Mutating a nanobody against lumazine synthase

The binder, a nanobody, covers a mostly helical surface of bacterial 6,7-dimethyl-8-ribityllumazine synthase, along with neighbouring loops. Every structure and binding outcome here is a prediction from modelling, not a measurement.

Target sequence: MSRFLIVEARFYDHLNDMLVAGARAALTAAGHQVDVITVPGALEIPGAIALADGAGDYDGYVGIGVVIRGETYHFEIVAGESARGIMALTMDGIAIGNGILTVENEQQALVRADPAQKDKGGEAAKAAIALLKLRERFGA

Starting nanobody: EVQLQASGGGLVQAGGSLRLSCAASRSIFGALYMGWYRQAPGKQRELVASILDSGRTHYPDSVKGRFAISRDNAENTVYLQMNSLKPEDTAVYYCNTLFDNGRSFWGQGTQVTVSS

Predicted complex (target, then binder):
């Protein structure tokens, strides 16, 4: 049994609800405890994970958010830098599953968020579990 | 293994109402997410209502204000109340339930036909 933290950015409440439900389902199925916190945006997710891991209360993490392309370059900055931040933390050995959707429209997001369809929240949680197992296998 | 049984479909005139039921073969206490979906011929399946274990619901704009999802844990059943029905609501309706064991289950469909 391990403790996982879901860090979410909620611009689209119903899509986040679906992603979180999928992630919670996968984590509880594996016998883990799950807490959820909310941050202002996807750019804050990597930093919040880093702060939480530094405090030492959690073994693994799932980042959850929905970034839908708009008119400006802002989408590319948010999508790219949130992913880059998460990647950097995972290369330091922090077990993180990335459930931040980066899509062109709401329909693409809905199909991916829905636990009955692509269930990207559940997939992100399973990735976090897998990384934690690898960390335990290779760490001392 | 959970069996979901959807019922309550039928033929109704536009402006009418129907109540769909999705009965589970065991307790829905551990259900984290429950949803109703519909699929018209030649169309993709679409979500029309969802309810979380917290009780929070969601509806797409096409049905908002007309459809209401609810759950009755004592009866192990999820309901979809459909009011002010339109011919565009004609479809096969399906329920889905995601449990805290990570398993998701689909019910068999029930046909809803709304005549003009």
């Amino acid at each position: 049994m391990s403790r996982f933290l879901i860090v979410e950015a909620r611009f689209y409440d119903h899509l986040n609800d679906m992603l979180v439900a999928g992630a919670r389902a996968a984590l509880t199925a594996a016998g883990h405890q799950v807490d959820v916190i909310t941050v202002p945006g996807a750019l804050e997710i990597p930093g919040a994970i880093a702060l939480a891991d530094g405090a030492g209360d959690y073994d693994g993490y799932v980042g959850i958010g929905v970034v839908i392309r708009g008119e400006t370059y802002h989408f590319e900055i948010v999508a790219g830098e949130s992913a880059r931040g998460i990647m950097a933390l995972t290369m330091d050995g922090i077990a993180i599953g990335n459930g931040i959707l980066t899509v062109e429209n709401e329909q693409q997001a809905l199909v991916r968020a829905d636990p009955a369809q692509k269930d990207k929240g559940g997939e992100a949680a399973k990735a976090a579990i897998a990384l934690l197992k690898l960390r335990e296998r290779f760490g001392a | 293994e959970v069996q979901l049984q959807a019922s309550g479909g039928g033929l109704v005139q536009a402006g009418g109402s129907l109540r769909l039921s999705c009965a589970a073969s065991r307790s829905i206490f551990g259900a984290l997410y429950m949803g109703w979906y519909r699929q018209a011929p030649g169309k993709q399946r679409e979500l029309v209502a969802s309810i979380l274990d917290s009780g929070r619901t969601h509806y797409p704009d096409s049905v908002k204000g007309r459809f209401a999802i609810s759950r009755d844990n004592a009866e192990n059943t999820v309901y979809l109340q459909m009011n002010s029905l339109k011919p565009e609501d004609t479809a096969v309706y399906y329920c889905n339930t995601l449990f805290d064991n990570g398993r998701s289950f689909w019910g068999q469909g029930t046909q809803v036909t709304v005549s003009s």

Numbering runs sequentially along each chain rather than following an antibody scheme. Each round mutates the parent, the best design so far.

Round 1. The mutations are p.Tyr33Lys, p.Leu52Val and p.Asn96Tyr. In the parent, Tyr33 of CDR1 packs against the target's Met18 and Pro115, Leu52 of CDR2 against its Asp17, and Asn96 of CDR3 against its Ala116. Their predicted effect is to reduce binding sharply, and the parent stays. No reliable pose emerges. Lysine may suit the nonpolar Met18 and Pro115 poorly, but no mutation is tested alone.

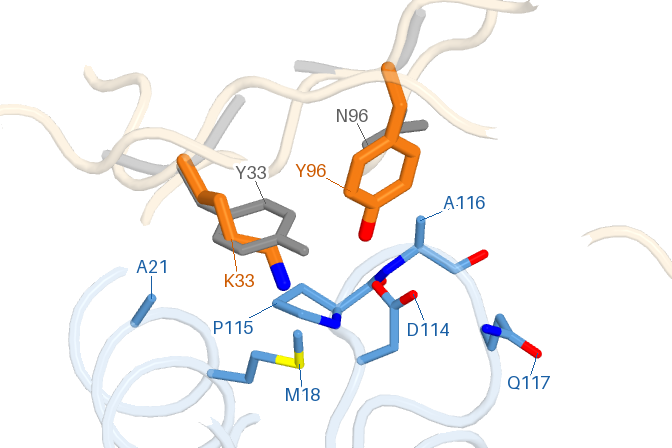
p.Tyr33Lys and p.Asn96Tyr, overlaid on the parent's pose near the target's Met18, Pro115 and Ala116, with old side chains gray, new ones orange and target residues blue. Only one of the repeated predictions is pictured each time, with dashes for its possible hydrogen bonds; the text counts only contacts that most of the models share.

Round 2. p.Leu52Lys puts a positive charge where leucine rests against the target's Asp17. Versus the parent, this variant is probably a much weaker binder, and it is dropped. Lys52 forms salt bridges with the target's Asp13 and Asp17, but lies near its positive Arg10, and the nanobody docks differently. The new bridges apparently cannot make up for that repulsion or the altered fit.

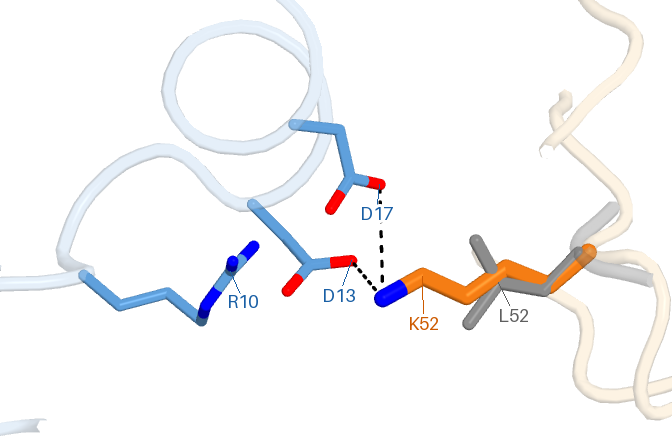
p.Leu52Lys near the target's Arg10, Asp13 and Asp17, with the parent overlaid on the new pose.

Round 3. p.Ser104Val changes a CDR3 serine with no steady target contact. In silico, affinity is about level with the parent, which is retained. Val104 reaches the target's Ala116, while the binder's Asn96 loses Ala116 and its Tyr33 loses Pro115. The gain and losses may simply cancel.

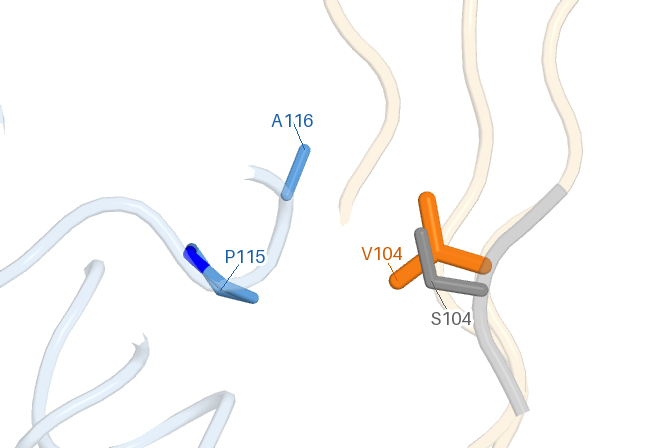
p.Ser104Val with the target's Pro115 and Ala116.

Round 4. This round combines p.Tyr33Arg, p.Ser50Arg and p.Asp53Glu. Tyr33 lies on the target's Met18 and Pro115; in CDR2, Ser50 grazes Met18 and Asp53 forms a salt bridge with the target's Arg24. The predicted binding outlook is strongly negative, so the parent stands. The model finds no dependable pose. Long, charged arginines around Met18 are a plausible cause, though the effects cannot be separated.

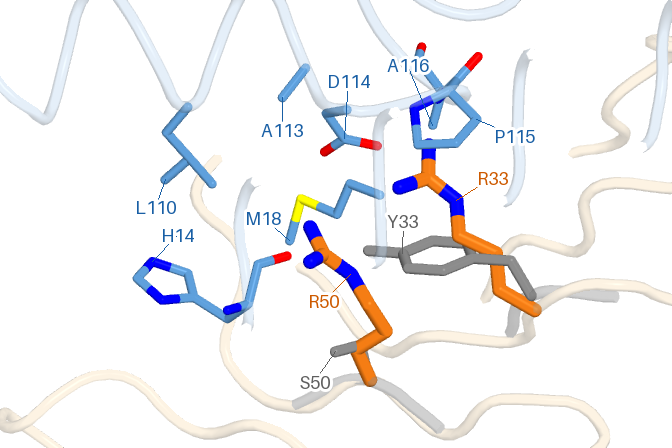
p.Tyr33Arg and p.Ser50Arg, overlaid on the parent's pose near the target's Met18, Leu110 and Pro115.

Round 5. p.Gly102Asn adds a side chain to a CDR3 glycine that only brushes the target's Ala25 and Ala29. Carrying it, the nanobody is predicted to bind worse than the parent, and it is set aside. Asn102 packs against the target's Ala25 and Ala26. These alanine side chains offer its amide no hydrogen bond, and the loop may also need glycine's flexibility.

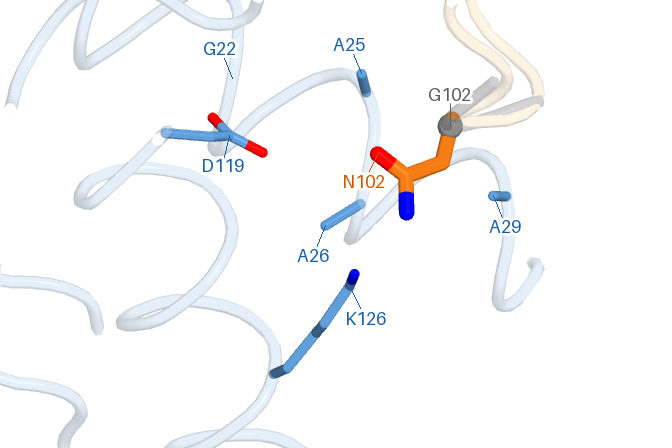
p.Gly102Asn with the target's Ala25, Ala26 and Ala29.

Round 6. p.His58Tyr replaces a CDR2 histidine that packs against the target's His14. The modelled variant associates more readily than the parent and takes its place. Tyr58 keeps His14 and also reaches the target's Met18 and Leu110, while the binder's Tyr33 gains a hydrogen bond to the target's Asp114. The longer aromatic side chain probably helps by covering nonpolar surface that histidine leaves open.

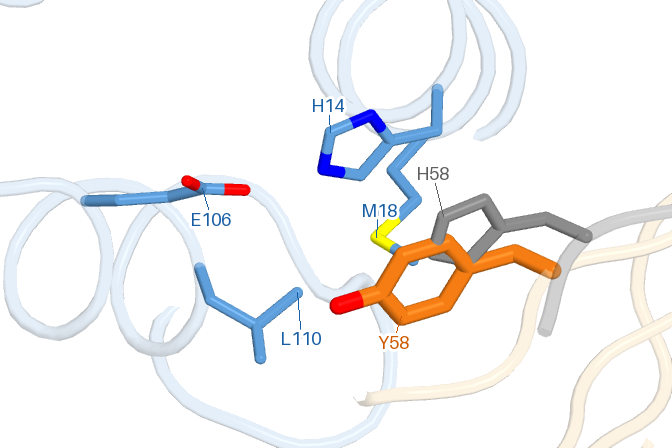
p.His58Tyr with the target's His14, Met18 and Leu110.

Round 7. The mutations are p.Tyr33Phe, p.Leu52Val and p.Asp100Leu. Tyr33 touches the target's Met18 and Pro115 and hydrogen-bonds to its Asp114. Leu52 meets the target's Asp17, and Asp100 of CDR3 makes a backbone hydrogen bond to its Thr28. The computed effect is to improve binding, and all three mutations enter the parent.

Phe33 keeps the ring packing without the hydrogen bond, Val52 and Leu100 preserve their predecessors' contacts, and the binder's Leu98 picks up the target's Ala21 again. A less polar face may suit this surface, but no single mutation can take the credit. Valine at 52, also present in round 1, is evidently tolerated in this setting.

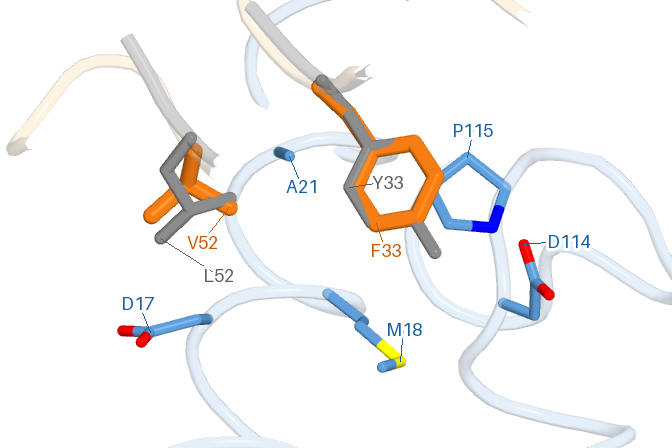
p.Tyr33Phe and p.Leu52Val with the target's Asp17, Met18, Asp114 and Pro115.

Round 8. p.Leu32Tyr, p.Tyr58Trp and p.Leu98Phe each enlarge a side chain. Leu32 of CDR1 lies against the target's Arg24 and Ala25, Tyr58 against its His14 and Met18, and Leu98 of CDR3 against its Ala21, Ala25 and Pro115. Versus the parent, the variant is probably a far weaker binder, and it is discarded. Its placement on the target is uncertain. The combined bulk may overfill a close-fitting interface.

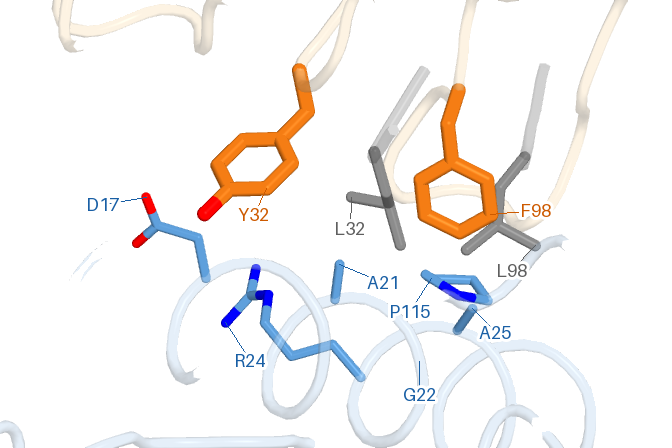
p.Leu98Phe and p.Leu32Tyr with the target's Ala21, Arg24, Ala25 and Pro115.

Round 9. This round brings p.Leu32Arg, p.Val52Ile and p.Arg56Leu. Leu32 contacts the target's Arg24 and Ala25, and Val52 its Asp17. Arg56 of CDR2, though close to the target's Arg10, packs against its Asp13 and Asp17 and forms a salt bridge with the latter. In silico, affinity falls far below that of the parent, which stays. No trustworthy pose results. Placing a positive charge beside Arg24 and removing the bridge to Asp17 could each contribute.

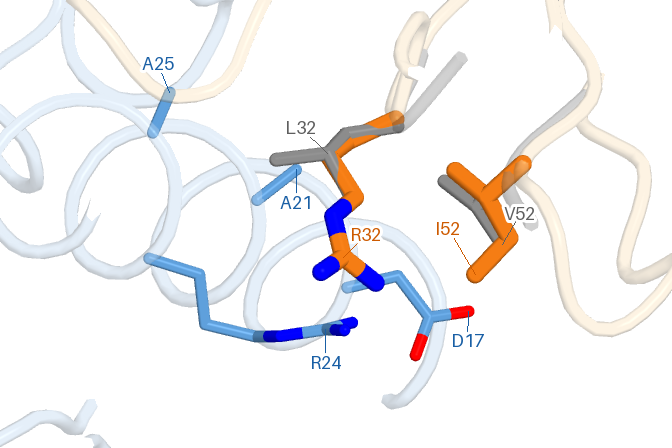
p.Leu32Arg and p.Val52Ile, overlaid on the parent's pose near the target's Asp17, Arg24 and Ala25.

Round 10. p.Leu98Tyr changes the leucine nestled among the target's Ala21, Ala25 and Pro115. The computed binding outlook is strongly negative, and Leu98 is kept. Tyr98 retains Ala25 and Pro115 but trades Ala21 for the target's Gly22.

Elsewhere, the binder's Arg56 gains a salt bridge to the target's Asp13 but loses its packing on Asp17. The binder's Tyr37 also slips off the target's Ala116, and its Tyr58 off Met18. The ring seems too large for this spot and may wedge the surfaces apart, which would also fit round 8.

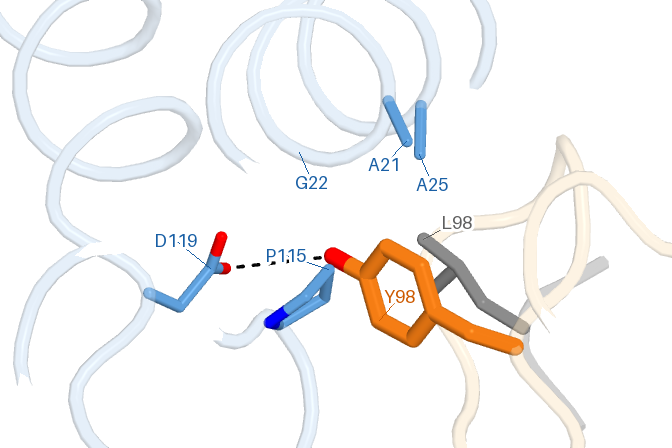
p.Leu98Tyr with the target's Ala21, Gly22, Ala25 and Pro115.

Round 11. p.Met34Gln alters a CDR1 methionine that makes no steady contact with the target. With it, the nanobody is predicted to bind better, and the variant becomes the parent. Gln34 makes no steady contact either, and the binder's Leu100 loses its backbone hydrogen bond to the target's Thr28. The contacts do not explain the gain.

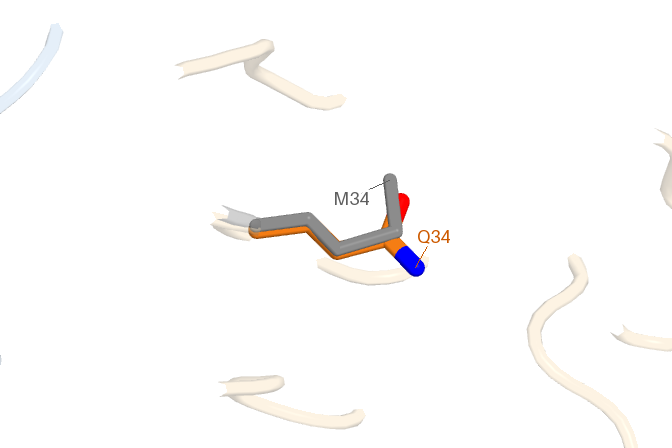
p.Met34Gln, with no target residue near enough to be drawn.

Round 12. p.Asp53Glu lengthens the acid that pairs with the target's Arg24. The modelled variant associates about as readily as the parent, so Asp53 remains. Glu53 forms the same salt bridge, suggesting that charge matters more here than reach. This mutation is therefore unlikely to account for round 4 by itself.

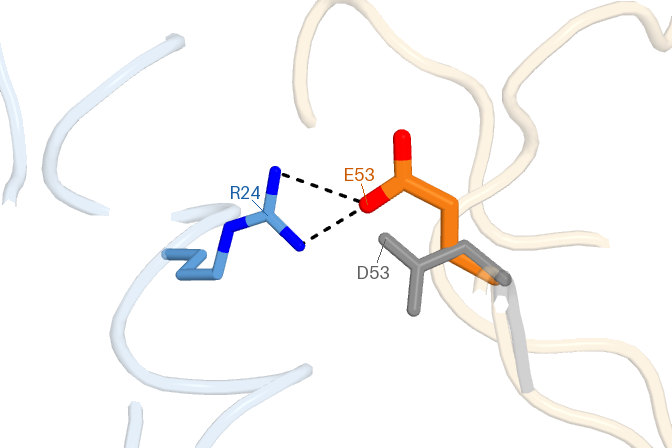
p.Asp53Glu with the target's Arg24.

Round 13. p.Asn101Asp adds a negative charge at a CDR3 position that skims the target's Thr28 and Ala29. The predicted effect on binding is essentially nothing, and the parent is unchanged. Asp101 touches those residues just as lightly, and neither offers it a complementary charge.

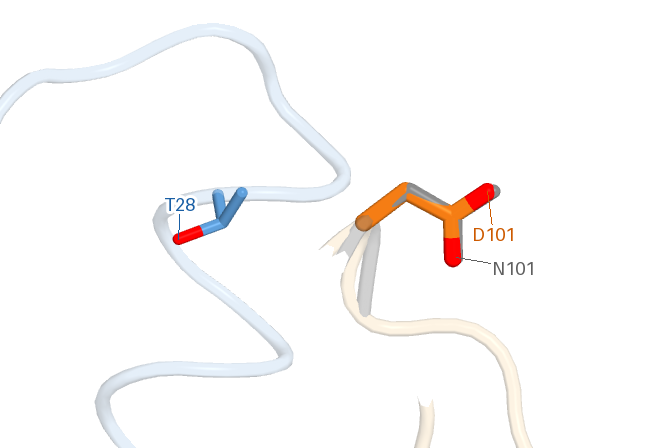
p.Asn101Asp with the target's Thr28.

Round 14. p.Tyr58Leu swaps the ring lying across the target's His14, Met18 and Leu110 for an aliphatic side chain. Versus the parent, this is probably the weaker binder, and Tyr58 stays. Leu58 holds His14 and Leu110 but misses Met18, while the binder's Arg56 gains contact with His14. Nonpolar character alone seems insufficient without tyrosine's reach and flat face.

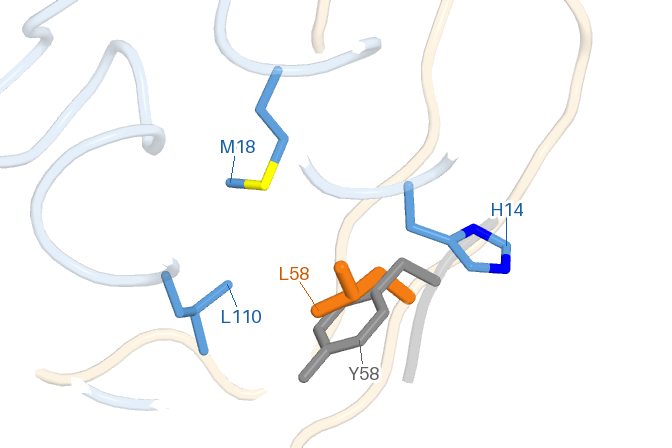
p.Tyr58Leu with the target's His14, Met18 and Leu110.

Round 15. The mutations are p.Phe33Asp, p.Asp53Asn and p.Asn96Lys. Phe33 covers the target's Met18 and Pro115, Asp53 pairs with its Arg24, and Asn96 touches its Ala116. In silico, affinity declines steeply relative to the parent, and none is adopted. The model cannot settle on a pose. The set puts charges against nonpolar residues and removes the acid facing Arg24; any of these changes could be costly.

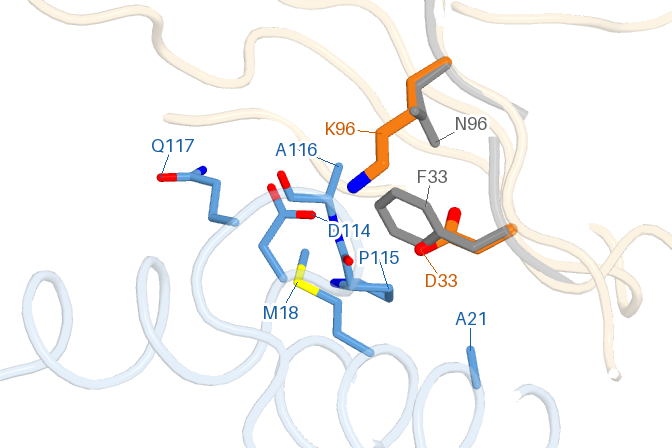
p.Phe33Asp and p.Asn96Lys, overlaid on the parent's pose near the target's Met18, Pro115 and Ala116.

Round 16. p.Asp53Tyr puts an aromatic ring in place of the salt-bridge partner of the target's Arg24. The predicted binding outlook is negative, and the parent is retained. Tyr53 finds no steady contact. Since glutamate is tolerated here, the lost charge pairing is the likely cost.

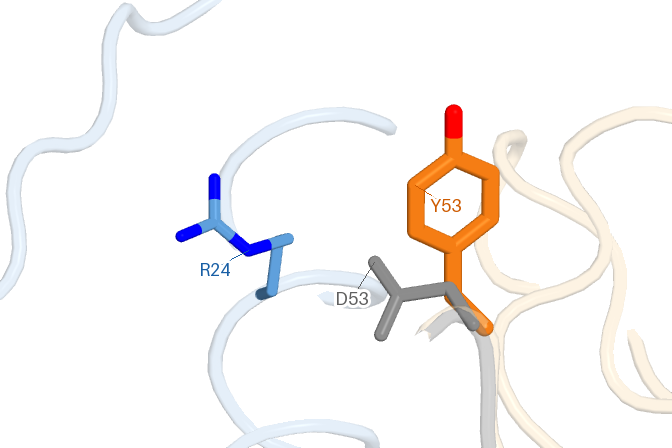
p.Asp53Tyr with the target's Arg24.

Round 17. p.Tyr58Asn places a small polar side chain where tyrosine spans the target's His14, Met18 and Leu110. Carrying it, the nanobody is expected to bind far worse than the parent, and it is not kept. Asn58 leaves Met18 and Leu110, packing against the target's Asp13 and His14 and hydrogen-bonding to its Asp17.

The pose shifts: the binder's Phe33 moves from the target's Pro115 toward Asp17 and Ala21, and its Gln44 hydrogen-bonds to the target's Gln107. The binder's Tyr37 and Arg56 lose their packing on the target's Ala116 and Asp13, respectively. Tyrosine at 58 probably helps hold the nanobody in place in a way the new polar contacts cannot.

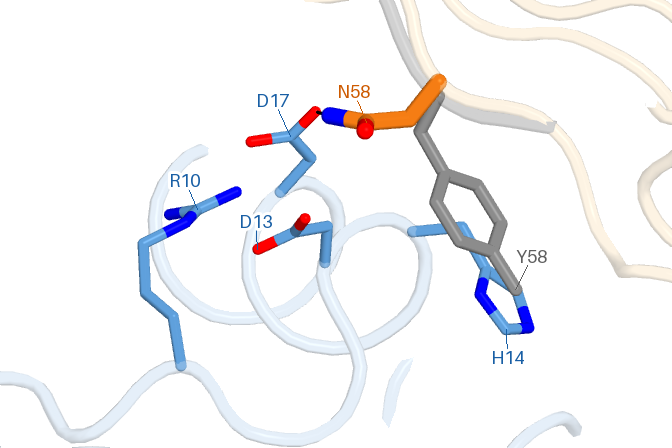
p.Tyr58Asn near the target's Asp13, His14 and Asp17, with the parent overlaid on the new pose.

The best design overall is the round 11 variant, carrying p.Tyr33Phe, p.Met34Gln, p.Leu52Val, p.His58Tyr and p.Asp100Leu. It is predicted to bind far better than the starting nanobody, with a confidently modelled interface.

Final nanobody: EVQLQASGGGLVQAGGSLRLSCAASRSIFGALFQGWYRQAPGKQRELVASIVDSGRTYYPDSVKGRFAISRDNAENTVYLQMNSLKPEDTAVYYCNTLFLNGRSFWGQGTQVTVSS

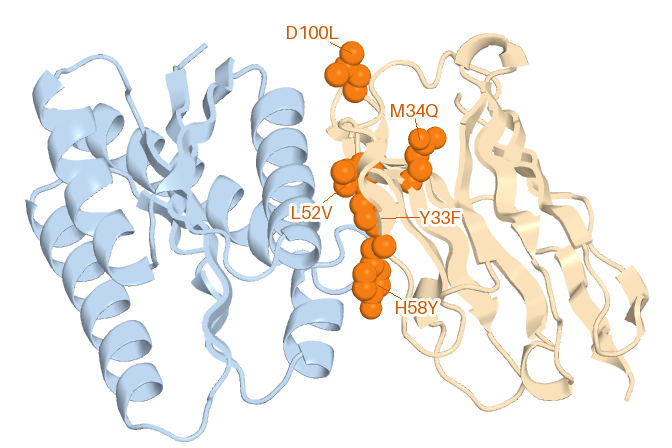
The whole final complex, with the target pale blue, the binder pale orange and side chains that differ from the start as orange spheres.

The predictions favor a close-fitting nonpolar centre. Binder position 58 does best with tyrosine, spanning the target's His14, Met18 and Leu110, and position 98 prefers leucine to tyrosine against the target's Ala21, Ala25 and Pro115. The best design also has an aromatic ring at 33 over the target's Met18 and Pro115, and Leu32 against its Arg24 and Ala25. The binder's Asn96 and framework Tyr37 and Trp106 meet the target's Ala116, with Tyr37 also hydrogen-bonding to its Asp114.

Around that centre, the predictions favor an acid of either length at binder position 53, facing the target's Arg24, and a compact aliphatic residue at 52. Arg56 supplies a bridge to the target's Asp17, though it is never tested alone. Glutamine at 34 is favored for reasons the contacts do not reveal.

The models disfavor lysine at binder position 52, a large ring at 98, leucine or asparagine at 58, and asparagine in place of Gly102. Charges at 33 look risky too, though that evidence comes only from combined mutations. New salt bridges or hydrogen bonds bring no predicted benefit here when the surrounding packing is disturbed.